# Reading an esterase interface through the side chains of a minibinder

Our target is an esterase from Actinomycetes: MTTDSTERLGKGFDTELGLTYLELTPDGGRAQLTIHDKLLQPWGIVHGGVYCSIVESLASVSGHIWLSENGGGTVVGVNNNTDFLRAIGSGTVTAISQPIHRGRRQQLWLITITDENDKLVARGQVRLQNIPE

Our starting design is a minibinder of 77 residues: HYYSAAGGEYLNEEELRQAIREIFQDLFENTPPDDLEYVQELEEDVVKFMIFQYGDQYSEQDIRQYVQEVLEDLLNQ

Co-folded model of the target and the binder:
């Protein structure tokens, strides 16, 4: 379900990654990405930058949705700290966002990425700066 | 020592306090705790998050106490 505040989401870089949003709410979201060959680093496991990108995109979308319902404005990412926890080369990963803090000035979001067996593959925190309307 | 979406790994009290400290330090990096209302907002959000992550290992009362103590320590430095 797309609102005016989210109509631009799921296009551009997310489309190039193959990232699909399954659920998006002000309290968190869920997205999936099926691994394909262009996402692999030269030795055959998923490039760590793919996880950084998933973490950034889902956090930004989640924070934007929350802010649009809580005063309006836009968010910008100011820090992305992503840990790469398991090497995989195929399958589908699922990302879930959870808020740590959603406030007047800034937001902090936790993103966890798991494989098809619910094993943790990557985890990131994103600090977002709120920009008023 | 990683958080898990399916359930948190056990953290002993010292590790839990350190995890809380790191969250506040990140939040304060670019936004200093310059008024009471902001500090109270952060405290409540961090308590909610920590209960979600560790409420099966620690009581809500203990988690709130640890968050309050870590925050007080950081604000007095």
């Amino acid at each position: 379900m797309t609102t005016d505040s989210t109509e631009r989401l799921g296009k551009g870089f997310d489309t190039e990654l193959g990232l699909t949003y399954l659920e998006l709410t002000p309290d968190g979201g869920r997205a999936q990405l099926t691994i394909h060959d262009k996402l692999l680093q030269p030795w055959g496991i998923v490039h760590g930058g793919v996880y950084c990108s998933i973490v950034e995109s889902l956090a930004s979308v989640s924070g934007h949705i929350w802010l649009s319902e809580n005063g309006g404005g836009t968010v910008v990412g100011v820090n992305n700290n992503t840990d790469f926890l398991r090497a995989i080369g195929s399958g589908t990963v699922t990302a879930i966002s959870q808020p740590i803090h959603r406030g007047r000035r800034q937001q902090l979001w936790l993103i966890t990425i798991t494989d098809e067996n619910d094993k943790l593959v990557a985890r990131g925190q994103v600090r977002l700066q709120n920009i008023p309307e | 020592h990683y958080y898990s979406a399916a359930g948190g790994e056990y953290l002993n009290e010292e590790e839990l306090r350190q995890a809380i400290r790191e969250i506040f330090q990140d939040l304060f990096e670019n936004t200093p705790p310059d008024d009471l209302e902001y500090v109270q907002e952060l405290e409540e959000d961090v308590v909610k998050f920590m209960i979600f992550q560790y409420g099966d290992q620690y009581s809500e009362q203990d988690i709130r106490q640890y968050v309050q103590e870590v925050l007080e320590d950081l604000l007095n430095q």

The site on the target is a patch of strands and a loop. I100, L108 and L110 offer nonpolar surface, H101 and Q106 offer hydrogen bonds, and R102, R104, R105 and R127 bring positive charge. The binder meets it mainly with two helices and the loop between them.

Every structure and binding effect we discuss is inferred by computation rather than observed. Each mutant is made from the best design so far, which we call the baseline, and is judged against it.

## 1. I23F

With I23F, the modelled complex seems far more loosely bound. In the baseline, I23 on the binder's first helix rests against the target's I100. With phenylalanine there, the binder cannot be placed reliably, so we have no new contacts to inspect. Both side chains are nonpolar, which suggests a problem of shape: the ring may not fit where isoleucine does. We keep I23.

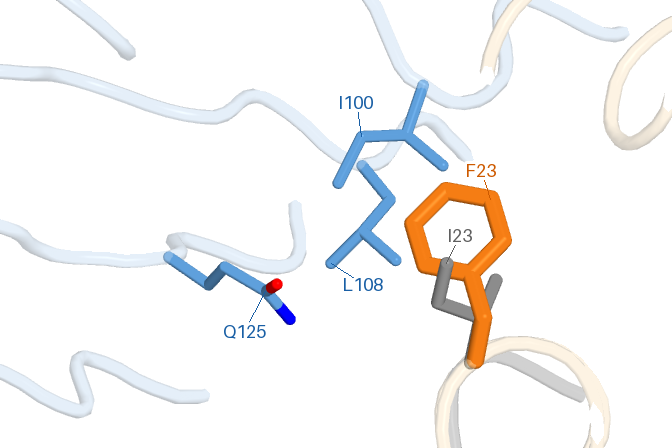
I23F is overlaid on the baseline's pose, with the old side chain in gray, the new one in orange, and the target's I100, L108 and Q125 in blue. In every panel, a dashed line is a polar contact in that particular model; the discussion ignores those that don't recur across predictions.

## 2. Y38L

For Y38L, the prediction is much weaker binding than the baseline's. Y38, on the binder's second helix, lies against the target's R105 and hydrogen bonds to its Q106. The mutant has no dependable bound arrangement. Leucine is shorter and its side chain cannot hydrogen bond, so lost reach and polarity are a plausible cause. Y38 stays.

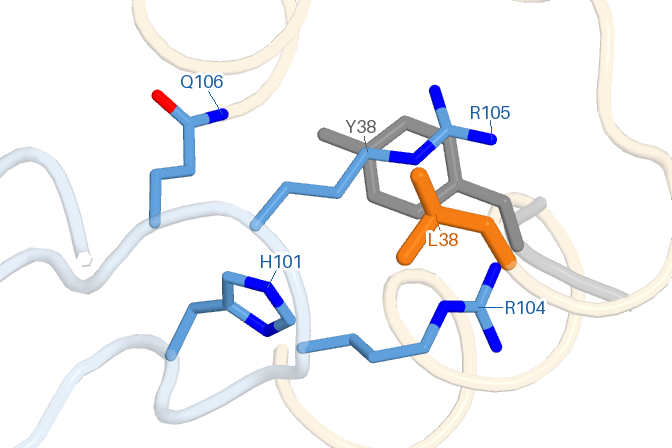
Y38L is laid onto the baseline's pose, with the target's H101, R104, R105 and Q106.

## 3. Y2I and L42F

Following Y2I and L42F, the complex is predicted to be far less stable. Beforehand, the binder's Y2, in its opening loop, touches the target's R123, while L42 on the second helix sits against the target's H101. Afterwards, the binder's position is uncertain. A larger ring might crowd that histidine, but the swaps arrive together and we cannot assign the loss to either. Neither is kept.

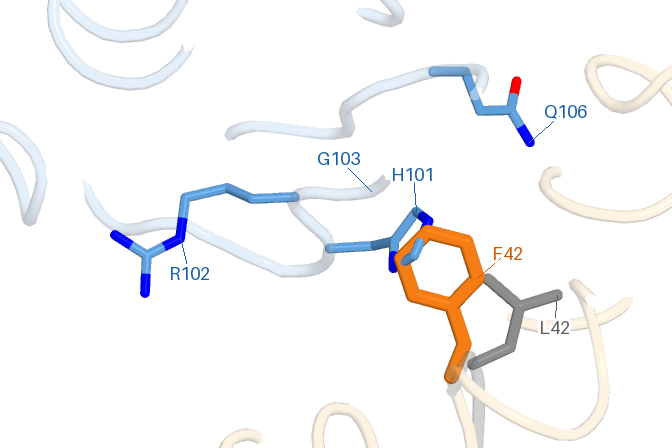
L42F is superimposed on the baseline, near the target's H101, R102, G103 and Q106.

## 4. L27E

The L27E swap seems to hurt predicted binding. L27, on the binder's first helix, nestles against the target's H101 and L108 and makes a backbone hydrogen bond to its Q106. No trustworthy placement emerges for the mutant. Glutamate probably pays a price for bringing a charge out of water and against a partly nonpolar surface. The baseline retains leucine.

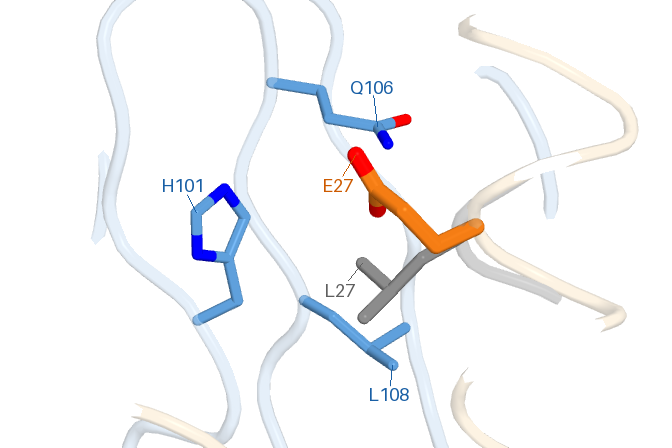
L27E is overlaid on the baseline's pose, beside the target's H101, Q106 and L108.

## 5. D26E

With D26E, the modelled complex seems more tightly bound. D26 on the binder's first helix already forms a salt bridge with the target's R127. E26 preserves the bridge, adds a backbone hydrogen bond to that arginine, and packs against both it and the target's L108.

Notice that the charge is the same and the side chain is just one carbon longer. That extra reach may let the helix settle more comfortably beside the arginine. This mutant becomes the baseline.

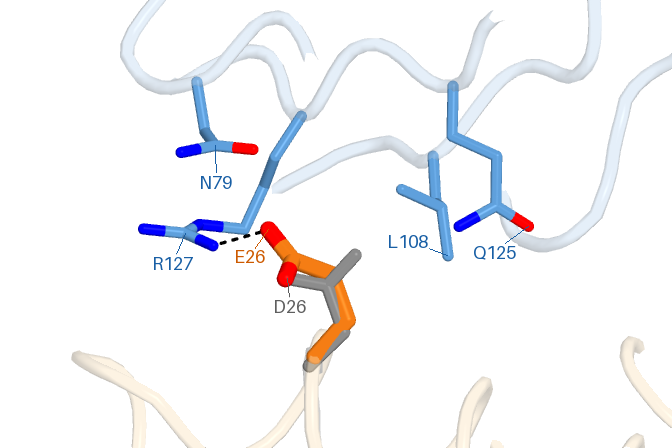
D26E is shown with the target's N79, L108, Q125 and R127.

## 6. N30D

For N30D, computed binding falls far below the baseline. N30, in the loop between the binder's helices, only grazes the target's R127. You might expect an acid to welcome that neighbour, yet the mutant finds no convincing position, and the contacts do not explain why. One possibility is that another negative charge is awkward so close to the binder's E26 and E29. The baseline is unchanged.

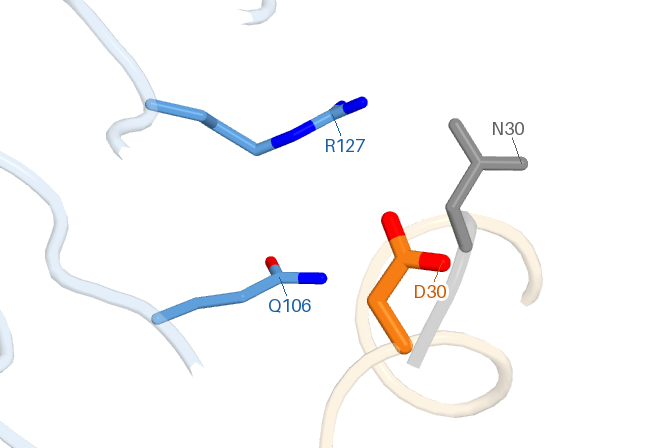
N30D appears with the target's Q106 and R127.

## 7. Y3S

Following Y3S, the complex is expected to be about equally stable. In the current baseline, Y3 in the binder's opening loop merely brushes the target's L120, and serine makes no lasting contact. Removing a large ring at no clear cost suggests that it contributes little here. With nothing gained, we keep Y3.

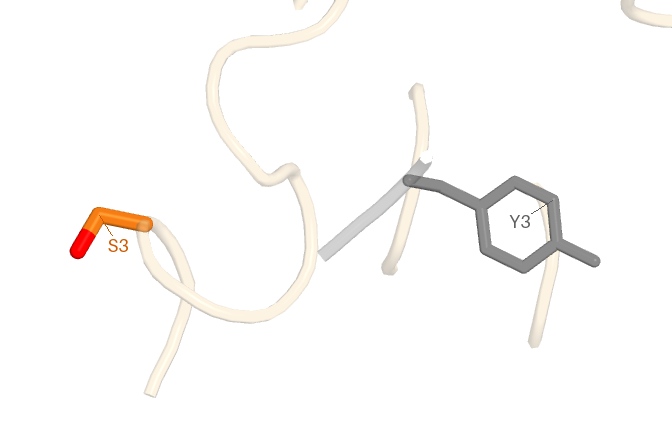
Y3S is shown with the baseline binder laid onto the mutant's pose, and no target residue is close enough to draw.

## 8. D34E and E41L

Together, D34E and E41L seem to hurt predicted binding badly. The binder's D34, in the connecting loop, forms a salt bridge with the target's R105, and E41 on the second helix leans on the target's H101. We get no reliable picture of the mutant complex. Lengthening one acid could disturb its bridge, and removing the other could reduce attraction to this positive site. We cannot separate those effects, and both swaps are dropped.

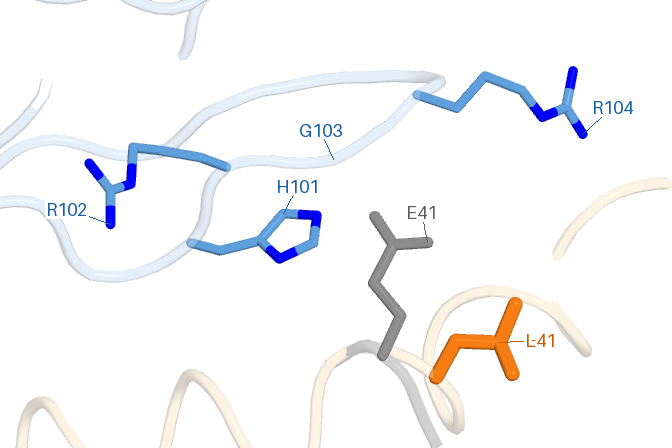
E41L is laid onto the baseline's pose, with the target's H101, R102, G103 and R104.

## 9. E29K

With E29K, the complex seems more tightly bound in the prediction. E29, at the end of the binder's first helix, lies alongside the target's R127, and K29 does the same, so the contacts alone do not account for the gain.

The glutamate has no salt bridge to lose, and lysine's long carbon chain can still provide packing. Its positive charge may also ease repulsion within an acidic stretch of the binder. We carry K29 forward with E26.

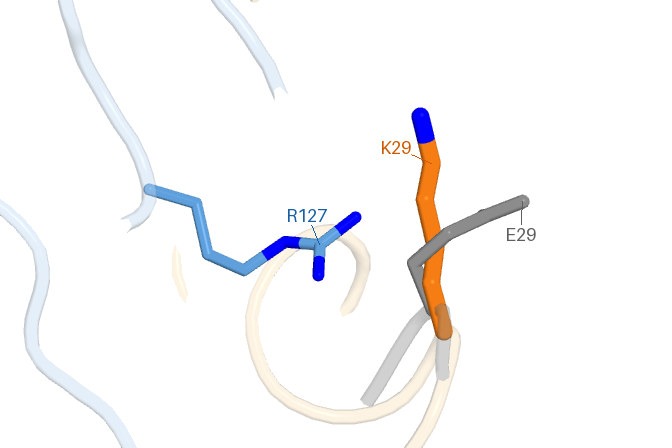
E29K is shown beside the target's R127.

## 10. A6L

For A6L, predicted binding is essentially unchanged from the baseline. A6, in the binder's opening loop, has no persistent contact with the target, and leucine just reaches the target's Q98. Such a glancing touch on a polar residue probably buries too little surface to matter. We stay with alanine.

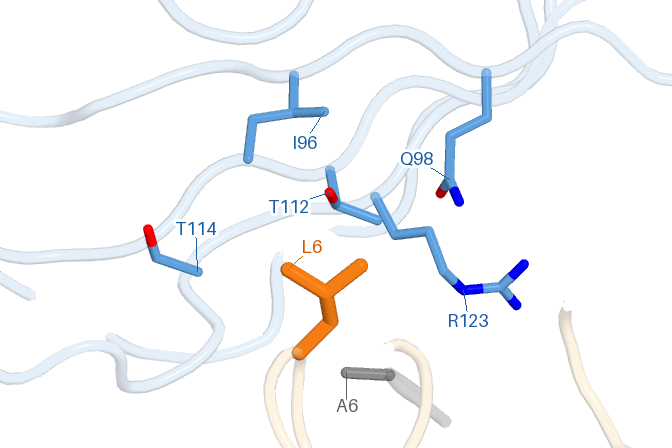
A6L appears with the target's I96, Q98, T112, T114 and R123.

## 11. D45L

Following D45L, the computed complex is far less stable. D45, on the binder's second helix, packs against the target's H101, hydrogen bonds to it, and also hydrogen bonds to the backbone of the target's R102. With leucine, the binder has no well-defined place on the target. A leucine side chain can pack but cannot make those hydrogen bonds, which likely explains the loss. D45 stays.

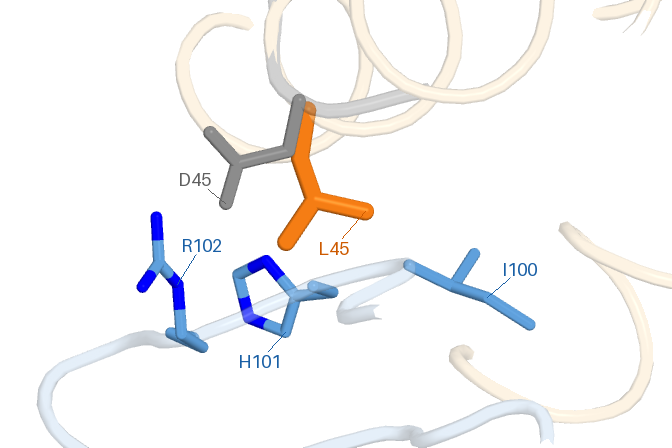
D45L is superimposed on the baseline, near the target's I100, H101 and R102.

## 12. Y2K

The Y2K swap seems to do next to nothing to predicted binding. In this baseline, the binder's Y2 rests on the target's L85, whereas lysine holds no steady contact. Losing that packing with so little effect suggests that the opening loop is peripheral to the interface. We leave the baseline as it is.

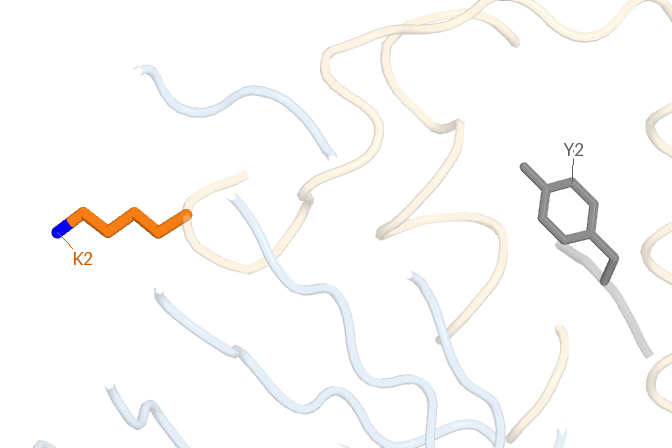
Y2K is shown with the baseline binder overlaid on the mutant's pose, and no target residue lies near enough to appear.

## 13. E41L and L42I

With E41L and L42I, the modelled complex seems much more loosely bound. Both original residues press against the target's H101 from the binder's second helix, and the mutant cannot be positioned with confidence. One swap removes a charge, while the other moves a side-chain branch closer to the backbone. Either could upset the fit around the histidine, and we keep neither.

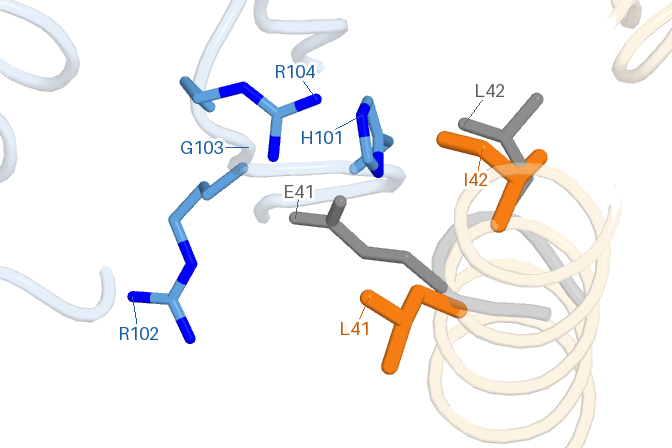
E41L and L42I are laid onto the baseline's pose, with the target's H101, R102, G103 and R104.

## 14. E41R

For E41R, binding is predicted to weaken sharply relative to the baseline. The binder's E41 touches the target's H101, near the target's R102 and R104, and with arginine the bound arrangement becomes uncertain. Repulsion between positive charges is a reasonable inference. A preference for an acid here would also fit both mutants containing E41L, although each carries another swap. We retain E41.

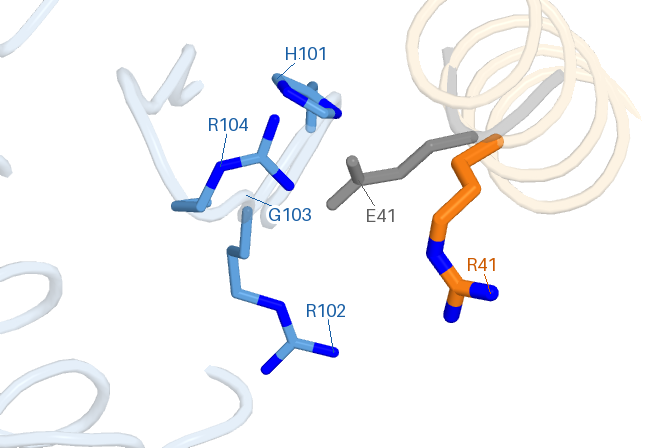
E41R is overlaid on the baseline's pose, beside the target's H101, R102, G103 and R104.

## 15. Y2F and I23S

Following Y2F and I23S, the complex is expected to be much less stable. The binder's position 2 trades packing on the target's L85 for a faint touch on its R123. At binder position 23, isoleucine's packing on the target's I100 gives way to a serine that only skims I100 and L108.

Since Y2K is tolerated, suspicion falls on the lost nonpolar bulk at position 23, though this pair does not isolate it. Neither swap goes forward.

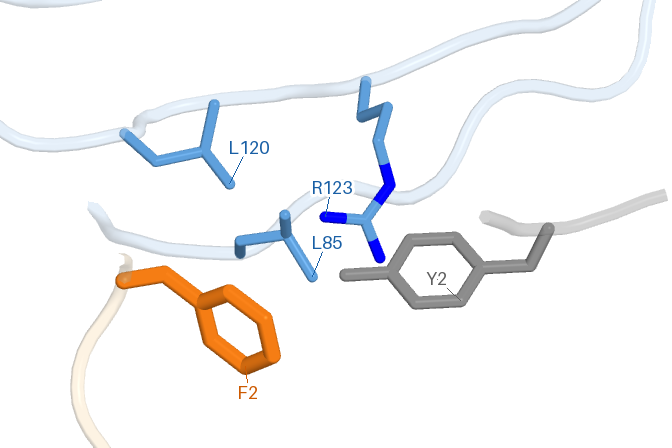
Y2F appears near the target's L85, L120 and R123, with the baseline binder laid onto the mutant's pose.

## 16. N30D and F52E

Together, N30D and F52E seem to help predicted binding. In the binder's connecting loop, N30's light touch on the target's R127 becomes a salt bridge from D30. On the second helix, F52 lies against the target's Q98, while E52 has no regular partner on the target.

Recall that N30D alone fares far worse in mutant 6. Now the binder has lysine at position 29, which may make a neighbouring acid easier to accommodate. F52E may also contribute in a way the contacts do not show. The gain belongs to the pair, and both enter the baseline.

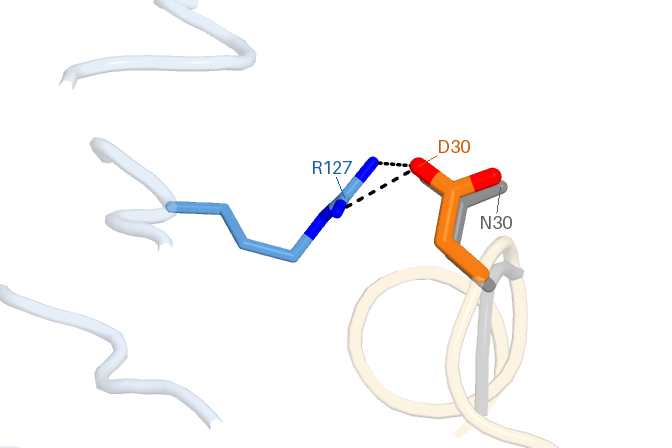
N30D is shown with the target's R127.

## 17. I23H and Y38T

With I23H and Y38T, the computed complex seems far more loosely bound. In the baseline, the binder's I23 covers the target's I100, and the binder's Y38 hydrogen bonds to the target's Q106. The mutant yields no credible placement. Histidine brings a polar ring to a nonpolar contact, and threonine is probably too short to reach tyrosine's partner. Either or both may be responsible, and the baseline stands.

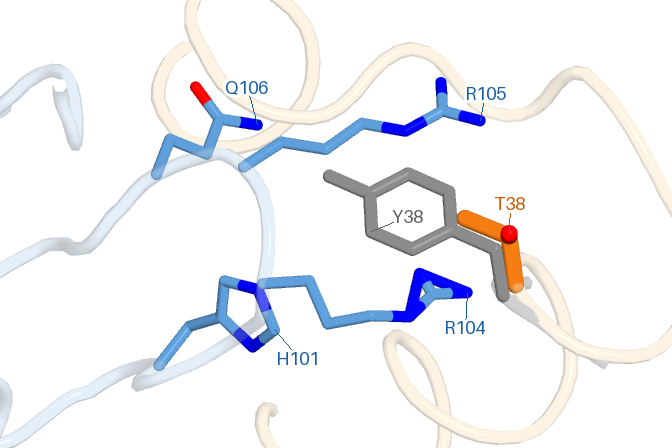
Y38T is superimposed on the baseline, near the target's H101, R104, R105 and Q106.

## What this target wants

The best design overall carries D26E, E29K, N30D and F52E: HYYSAAGGEYLNEEELRQAIREIFQELFKDTPPDDLEYVQELEEDVVKFMIEQYGDQYSEQDIRQYVQEVLEDLLNQ

It is predicted to bind far better than the starting design, and its interface is modelled with confidence.

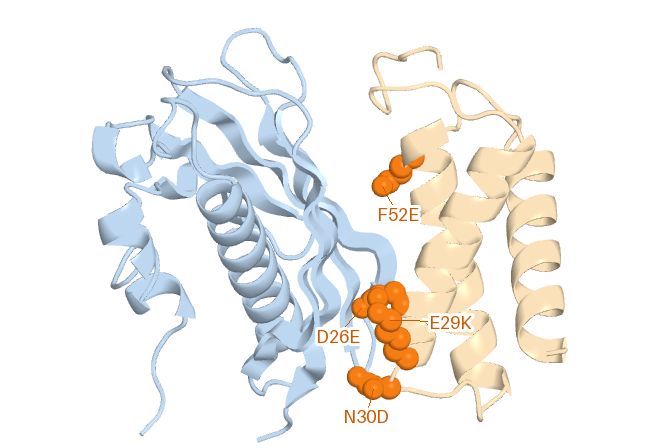
The whole final complex shows the target in pale blue and the binder in pale orange, with side chains that differ from the start as orange spheres.

The predictions favor a closely fitted nonpolar centre: the binder's I23 on the target's I100, and the binder's L27 on the target's H101 and L108. The binder's L42 and F49 extend this packing, though L42 changes only in pairs and F49 is untested.

Around that centre, they favor polar side chains with suitable reach. The binder's E26 and D30 pair with the target's R127, with D30 favored only in the company of K29 and E52. The binder's D34 pairs with the target's R105, Y38 reaches the target's Q106, and D45 holds the target's H101 and R102 backbone. Glutamate remains the preferred residue at binder position 41, although it makes no steady contact in the final model.

Single swaps in the binder's opening loop make little predicted difference. What the predictions discourage is a bulky ring, and probably a polar residue, at binder position 23, an acid at 27, a shorter side chain at 38, a positive charge at 41, and a nonpolar replacement at 45.